Biochemist: What is the target, and where is its site?

Structural biologist: It is a Rad52/22 family double-strand break repair protein from Paenibacillus. The site spans strands, loops and neighboring helices. The structures and binding effects are all computed, and none has been tested experimentally.

Biochemist: The target sequence is MDDREIMKRLQDPFLPDEIEWRVGSTNGDKTKGIALAYVTNRAIQNRLDEVFGVFGWRNEFREWKNNSQLCGISVKVDGEWVTKWDGADDSNMEAVKGGLSDAMKRAAYQWGIGRYLYNLESVWVDLIPAGKSHKMKAPPKLPAWALPEGYSYGVKPVVEPHQDIPPPALKAKYELFKGSMEGFESWVSMMQEKGRNYREMEHILQEGLNKKKESA

The starting minibinder is MRRRRSRESRAERRRRLMRFMRKLIREGLQNDMNPEQALESIFEMFEYRGVSEEEIRELLREALRSKDSEEQEELDEDFESFLRLLEEALDKLE

Structure prediction before any mutation:
């Protein structure tokens, strides 16, 4: 895959359940607020694994001035490591873990991951009380241009065993994690009985691969 | 639409950010934000897009100075009053 194809793949839209929404600024009486979209760190990691392979990328964190965190995401292209850095403020100290997560999201944007979210219009949503704070009544829907091709809200894929072909990426992750394809069809059937789709199955396998990577 | 490898110039980037700044100021007025809330919203939306606090302040000061060079709206007096209040609130932060 050449560099241009890599960059296009990195910039592909995410599914709505790979995007988390946060309430930003609110109006004066906190009945409305701006909804901000972020790609989840899990989705970022899965995208990097898909494009570069589990061993083709890595991240690094460093402390920076004024209680900020930097994240560098390194990818291996044509035998060379290329790193892009960005950072986030952990301006409230209880948010150090949040600062590391936000720094990774910003570094991913340097690689184009989720960058299209910057083009979303400002979205004001209704808020409802949640204890002493407020939360969105409902998350906004992404516009069609910000969705994967062919995606429709409210339509869950109905998957029948033996009439549906698992994605090649799911098969590859299963084989990588298990060491063989033995038991694959049974495992998929079990996951489908639990109501999981192929993307959820890929995320489960990726979590297992990530634990192996961390334990090494 | 055909995609081109295009690198936005510094001047093009600044014009885009200024249009966004003016849009956010108008939204603050339209959503009945007080000036402090509008400033917080402006900083949040620019920070979300990776713009430094220093650059946000520069863009905001420029938008406040150049208000007379914008296309005039029928309700310019309310907008101009809001801009003055924004400037006062910004001054308190310094």
């Amino acid at each position: 895959m050449d560099d241009r194809e890599i960059m296009k793949r990195l910039q592909d839209p995410f599914l709505p359940d790979e995007i988390e929404w946060r309430v930003g600024s609110t109006n004066g009486d906190k009945t409305k607020g701006i909804a901000l979209a972020y790609v989840t760190n899990r989705a970022i990691q899965n995208r990097l694994d898909e494009v570069f392979g589990v061993f083709g990328w890595r991240n690094e964190f460093r402390e920076w001035k004024n209680n900020s965190q930097l994240c560098g995401i390194s990818v291996k292209v044509d035998g060379e490591w290329v790193t892009k850095w960005d950072g986030a403020d952990d301006s409230n100290m209880e948010a150090v873990k949040g600062g590391l997560s936000d720094a990774m999201k910003r570094a991913a944007y340097q690689w184009g991951i989720g960058r299209y979210l910057y083009n979303l219009e400002s979205v004001w949503v209704d808020l409802i009380p949640a204890g002493k704070s407020h939360k969105m009544k409902a998350p906004p829907k992404l516009p069609a241009w910000a969705l994967p091709e062919g995606y429709s809200y409210g339509v869950k894929p109905v998957v029948e065993p033996h009439q549906d072909i698992p994605p090649p990426a799911l098969k590859a992750k299963y084989e990588l994690f298990k060491g063989s394809m033995e038991g694959f069809e049974s495992w998929v059937s079990m996951m489908q009985e639990k109501g999981r789709n192929y993307r959820e199955m890929e995320h489960i396998l990726q979590e297992g691969l990530n634990k192996k990577k961390e334990s090494a | 639409m055909r995609r081109r490898r295009s690198r936005e110039s510094r001047a093009e980037r600044r014009r885009r950010l200024m249009r966004f700044m003016r849009k956010l100021i108008r939204e603050g007025l339209q959503n009945d934000m007080n000036p402090e809330q509008a400033l917080e919203s402006i900083f949040e939306m620019f920070e979300y897009r990776g713009v430094s606090e220093e650059e946000i302040r520069e863009l905001l000061r420029e938008a406040l100075r150049s208000k007379d060079s914008e296309e005039q709206e029928e309700l310019d007096e309310d907008f101009e009053s809001f801009l003055r209040l924004l400037e006062e609130a910004l001054d308190k932060l310094e």

Each step alters the parent sequence, the best design so far. First come K23T and Y48F. Binder Lys23 forms a salt bridge with target Glu121. Binder Tyr48 packs against target Leu36, Ala37, Tyr38 and Tyr118 and hydrogen-bonds to Ala37's backbone. Does recognition improve?

Structural biologist: No, predicted recognition worsens, and no reliable complex emerges. Losing the lysine's charge or the tyrosine's hydroxyl could be responsible.

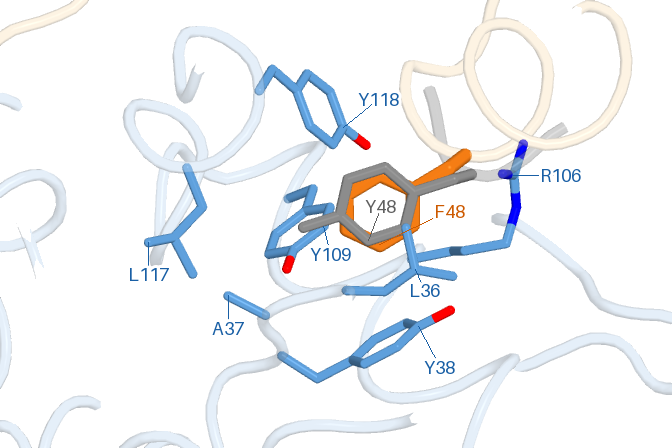
Y48F near target Leu36, Ala37, Tyr38 and Tyr118, with the old side chain gray, the new orange and target residues blue. Throughout, dashed lines are the polar contacts of just the one model drawn; only those that persist from model to model count as bonds in the text.

Biochemist: Next are L24Y, N31S and E44F. Leu24 grazes target Ser122, Asn31 rests on target Trp124, and Glu44 lies against target Gly24, Ser25 and Leu36, hydrogen-bonding to Ser25. Gain, loss or neutral?

Structural biologist: A large predicted loss, with uncertain placement. Phenylalanine cannot make glutamate's hydrogen bonds, though any of the replacements may contribute.

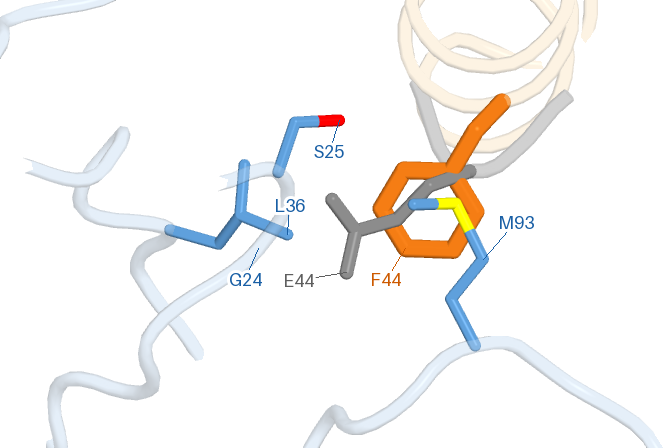
E44F beside target Gly24, Ser25 and Leu36.

Biochemist: What would you anticipate from E27Y, S41N and Y48Q? Glu27 hydrogen-bonds to target Ser122, Ser41 brushes target Ser25 and Ile34, and Tyr48 sits as before.

Structural biologist: A steep predicted decline, without a dependable pose. Removing the broad aromatic ring at 48 is one plausible cause.

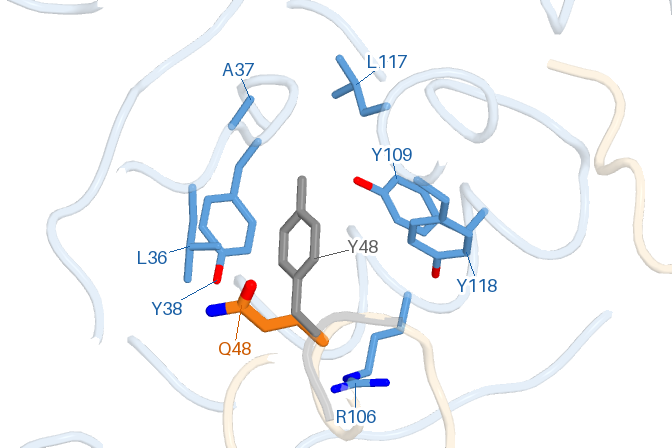
Y48Q overlaid on the earlier pose, near target Leu36, Ala37, Tyr38 and Tyr118.

Biochemist: Met45, in the binder's second helix, packs against target Ile34 and Leu36. Does M45F improve recognition?

Structural biologist: Yes, predicted recognition improves greatly, and this becomes the parent sequence. Phe45 lies against target Glu121 and Ser122. In the first helix, Arg16 and Phe20 now engage target Asn119, and Arg19 takes over the Glu121 salt bridge from Lys23. The rigid ring may seat both helices better.

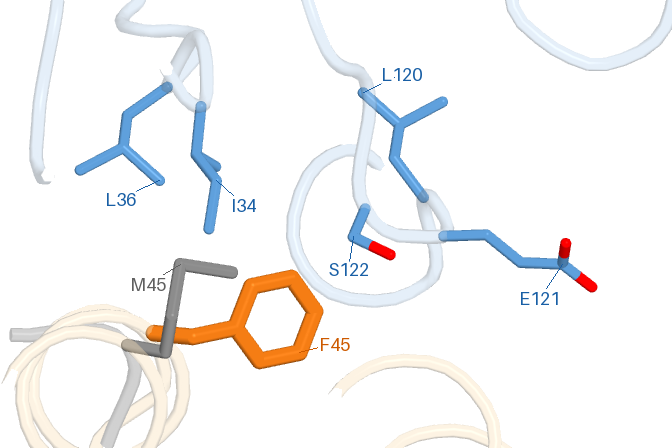
M45F among target Ile34, Leu36, Glu121 and Ser122.

Biochemist: Lys23 now leans on target Glu121 and hydrogen-bonds to Ser122. How would you label K23N?

Structural biologist: Neutral in the model, so the parent sequence stands. Asn23 only skims Glu121, but binder Asn31 and Gln37 gain contacts around target Asn27 and Gly28, perhaps compensating.

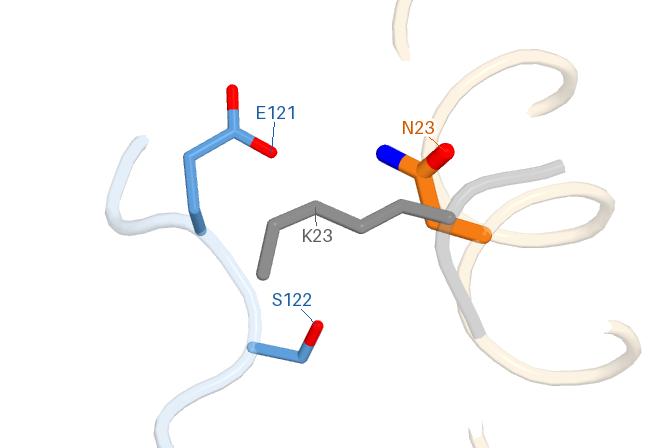
K23N beside target Glu121 and Ser122.

Biochemist: What should follow from Q37M with F45Y? Gln37 lightly meets the target's Thr26–Gly28 loop, and Phe45 rests on Glu121 and Ser122.

Structural biologist: A sharp predicted decline, with no trustworthy pose. The added hydroxyl may fit poorly, but Q37M could share the blame.

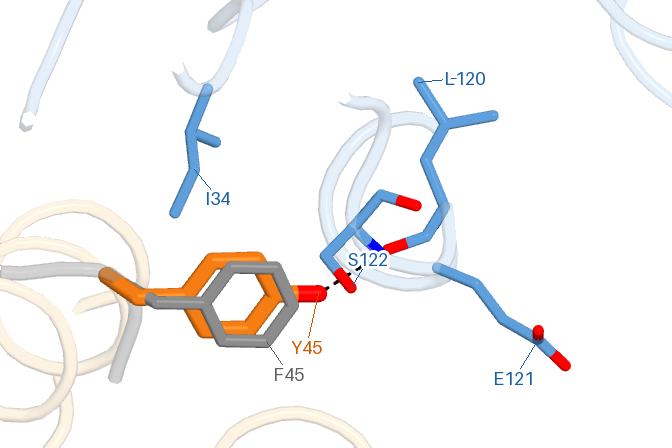
F45Y near target Ile34, Glu121 and Ser122.

Biochemist: Ser41 just reaches target Ser25 and Ile34. Does S41R improve recognition?

Structural biologist: No, predicted recognition is far worse, and docking becomes uncertain. There is probably too little room for a long, charged side chain.

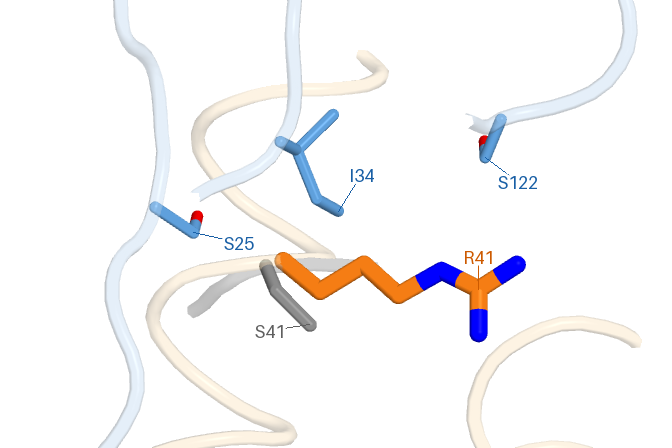
S41R near target Ser25, Ile34 and Ser122.

Biochemist: Take E40K, E44K and F45A. Glu40 grazes target Ser25, Glu44 hydrogen-bonds to it, and Phe45 packs on target Glu121 and Ser122. Gain, loss or neutral?

Structural biologist: A heavy predicted loss, with no settled complex. The charge reversals and the missing ring are all plausible causes.

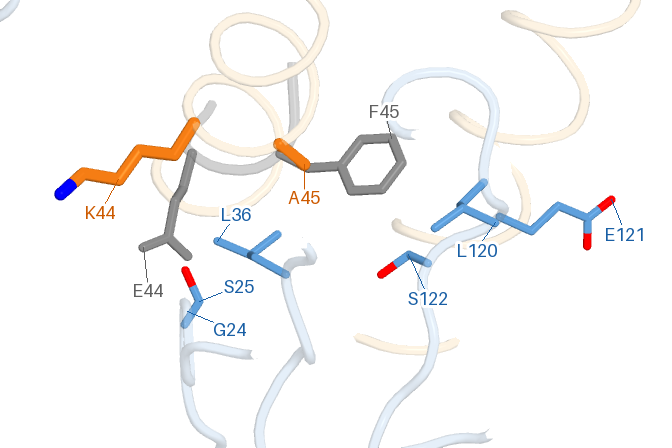
E44K and F45A near target Ser25, Leu36, Glu121 and Ser122.

Biochemist: What do you expect from R49K with G50R? Arg49 packs on target Tyr118 and hydrogen-bonds to the Tyr118 and Leu120 backbones. Gly50, in the following loop, has no steady partner.

Structural biologist: A predicted improvement, and both are carried forward. Lys49 keeps the backbone bonds. Arg50 packs against target Arg106, Tyr109 and Tyr118, hydrogen-bonds to Tyr118 and forms a salt bridge with Asp86, despite Arg106's like charge. Phe45 also reaches target Ile34 and Leu36. Covering more surface probably helps, though neither replacement is isolated.

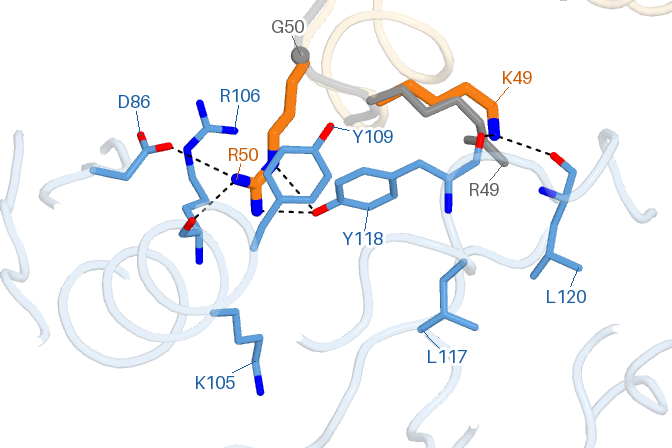
R49K and G50R near target Asp86, Arg106, Tyr109 and Tyr118.

Biochemist: Arg2, at the binder's N-terminus, has no lasting target contact. Does R2A improve recognition?

Structural biologist: No; predicted recognition is unaffected, and it is not kept. Ala2 is also off the interface. Arg50's hydrogen bond to target Tyr118 disappears at no evident cost.

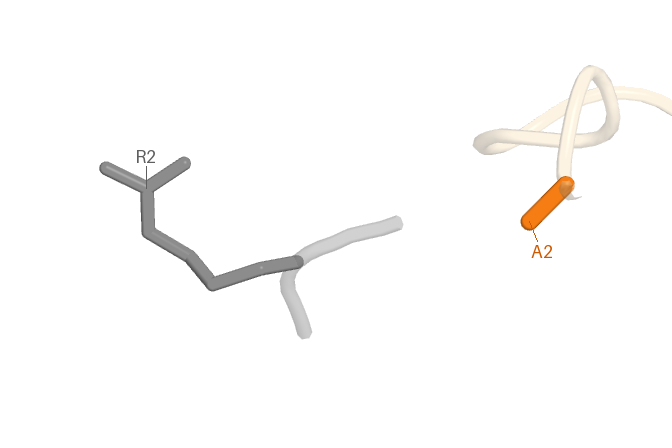
R2A, with the old binder overlaid on the new pose and no target residue nearby.

Biochemist: Loop residue Ser52 also lacks a steady partner. Which label fits S52P?

Structural biologist: Neutral, by prediction, and it is set aside. Pro52 stays clear of the target, and the loop apparently tolerates its rigidity.

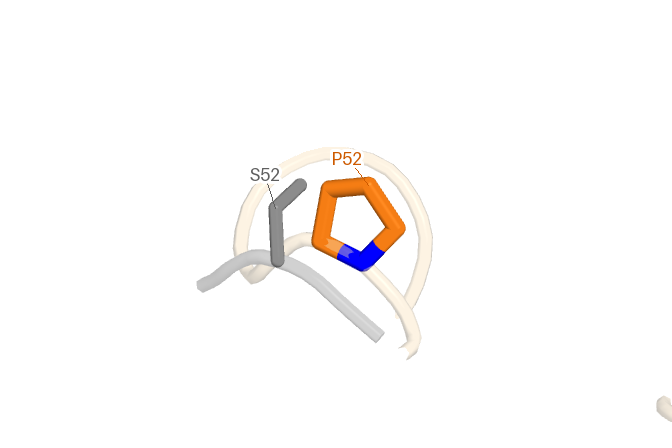
S52P, with no target residue close enough to draw.

Biochemist: What would M33Q, S41A and S81N do? Loop residue Met33 packs on target Asn27 and Trp124, Ser41 brushes target Ser25 and Ile34, and Ser81 has no regular contact.

Structural biologist: Essentially no predicted change, so none is retained. Gln33 preserves the packing and hydrogen-bonds to target Thr26's backbone, while Phe45 loses target Ile34. Ala41 keeps its light touch, suggesting that smallness matters there. Asn81 makes no contact.

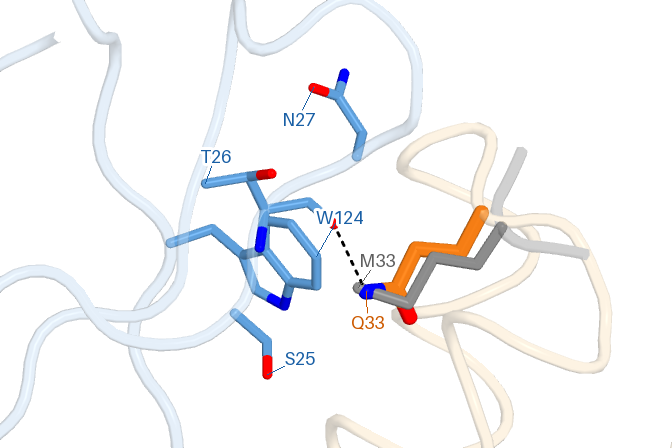
M33Q beside target Thr26, Asn27 and Trp124.

Biochemist: Now M33Q comes with R2A and R10E. Of the old residues, only Met33 holds the target, at Asn27 and Trp124. Is recognition improved?

Structural biologist: No; modeled recognition stays level, and the parent sequence remains. Gln33 again bonds to Thr26, and Ser41 bonds to target Ser25, while Ala2 and Glu10 stay away. Extra hydrogen bonds may merely replace bonds to water.

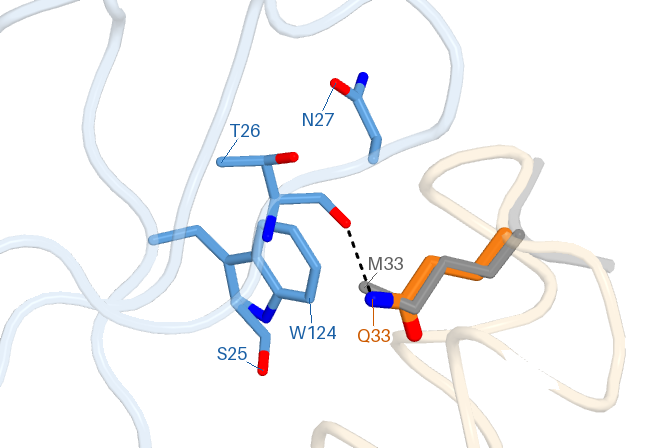
M33Q near target Ser25, Thr26, Asn27 and Trp124.

Biochemist: Consider L29Y, D32G and D91R. Asp32 skims target Gly28, while Leu29 and Asp91 lack steady contacts. Gain, loss or neutral?

Structural biologist: A predicted gain, giving a new parent sequence. Gly32 forms a backbone-to-backbone hydrogen bond with Gly28, Asn31's backbone bonds to target Asn27, and Met33 reaches target Ser25. Glycine may let the loop turn closer. Tyr29 and Arg91 make no stable contact, but could act indirectly.

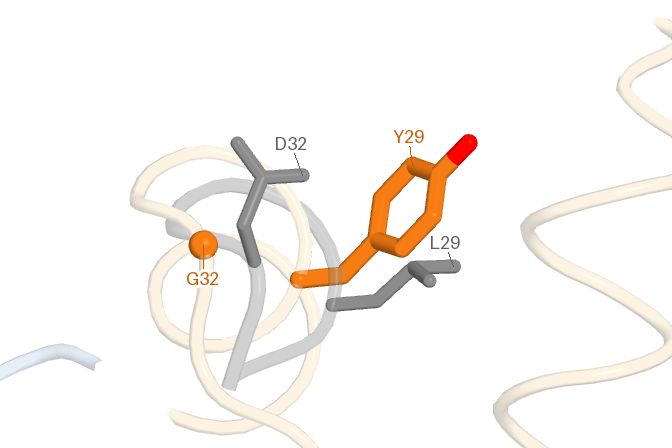
D32G and L29Y, with no target residue drawn.

Biochemist: What do you anticipate from Q37L with R50M? Gln37 grazes the target's Thr26–Gly28 loop, while Arg50 pairs with target Asp86 and packs on Tyr109 and Tyr118.

Structural biologist: Essentially no predicted change, so neither is adopted. Leu37 packs on target Asn27, and Gly32 loses its backbone bond. Met50 gives up the salt bridge but covers target Arg106 and both tyrosines. Packing may matter more than charge here, especially as methionine escapes Arg106's repulsion.

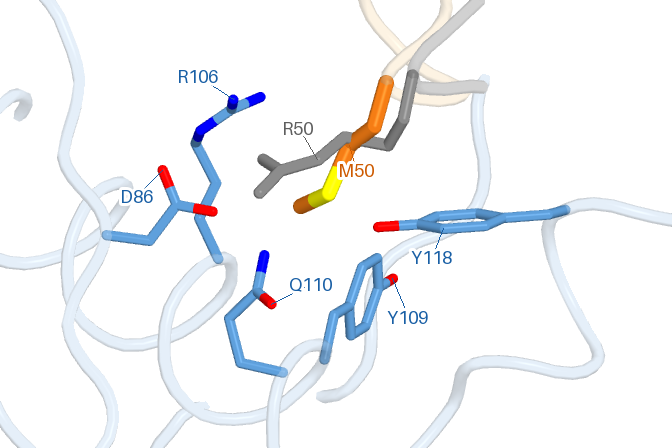
R50M among target Asp86, Arg106, Tyr109 and Tyr118.

Biochemist: Do Q37L, E44H and K49M improve recognition? Gln37 skims that same loop, Glu44 hydrogen-bonds to target Ser25, and Lys49 to the target's Tyr118 and Leu120 backbones.

Structural biologist: No, predicted recognition worsens greatly, leaving no credible pose. Q37L was tolerated alongside R50M, so suspicion falls on the disrupted hydrogen bonding at 44 or 49.

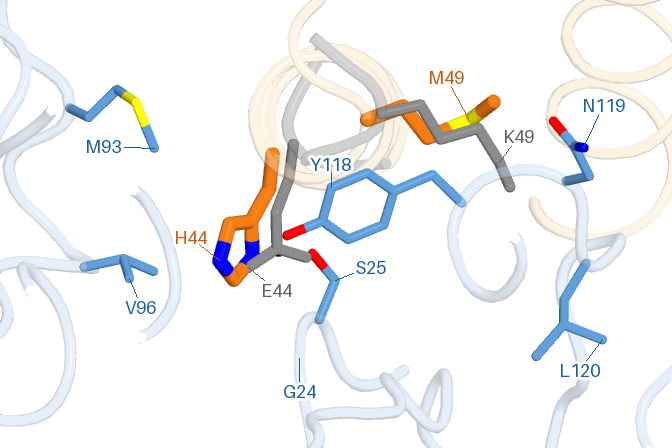
E44H and K49M near target Ser25, Tyr118 and Leu120.

Biochemist: Which design is best overall?

Structural biologist: The one carrying L29Y, D32G, M45F, R49K, G50R and D91R. It has a confidently modeled interface and far better predicted binding than the start. Its sequence is MRRRRSRESRAERRRRLMRFMRKLIREGYQNGMNPEQALESIFEFFEYKRVSEEEIRELLREALRSKDSEEQEELDEDFESFLRLLEEALRKLE

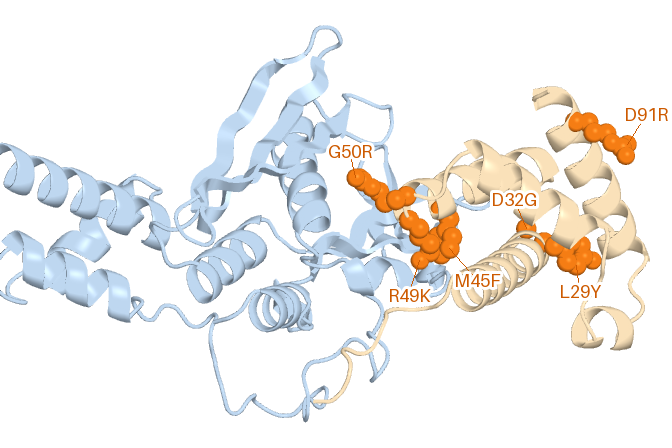
The final complex, target pale blue and binder pale orange, with changed side chains as orange spheres.

Biochemist: What does this target want from a binder?

Structural biologist: The predictions most clearly favor phenylalanine at binder position 45, against target Leu36, Glu121 and Ser122. They also favor Glu44 bonding to target Ser25, Tyr48 beside target Ala37, and lysine or arginine at 49 for the target's backbone, although these three were only replaced in combinations. Position 50 suits a long side chain, arginine or methionine, over target Tyr109 and Tyr118.

Binder Arg16, Arg19, Phe20, Lys23 and Glu27 line the target's Asn119–Trp124 stretch, though asparagine also serves at 23. A binder loop with Gly32 and methionine or glutamine at 33 meets the target's Thr26–Gly28 loop. The predictions favor keeping 41 small, and avoiding arginine there or combinations that strip the hydrogen-bonding groups from 44, 48 or 49.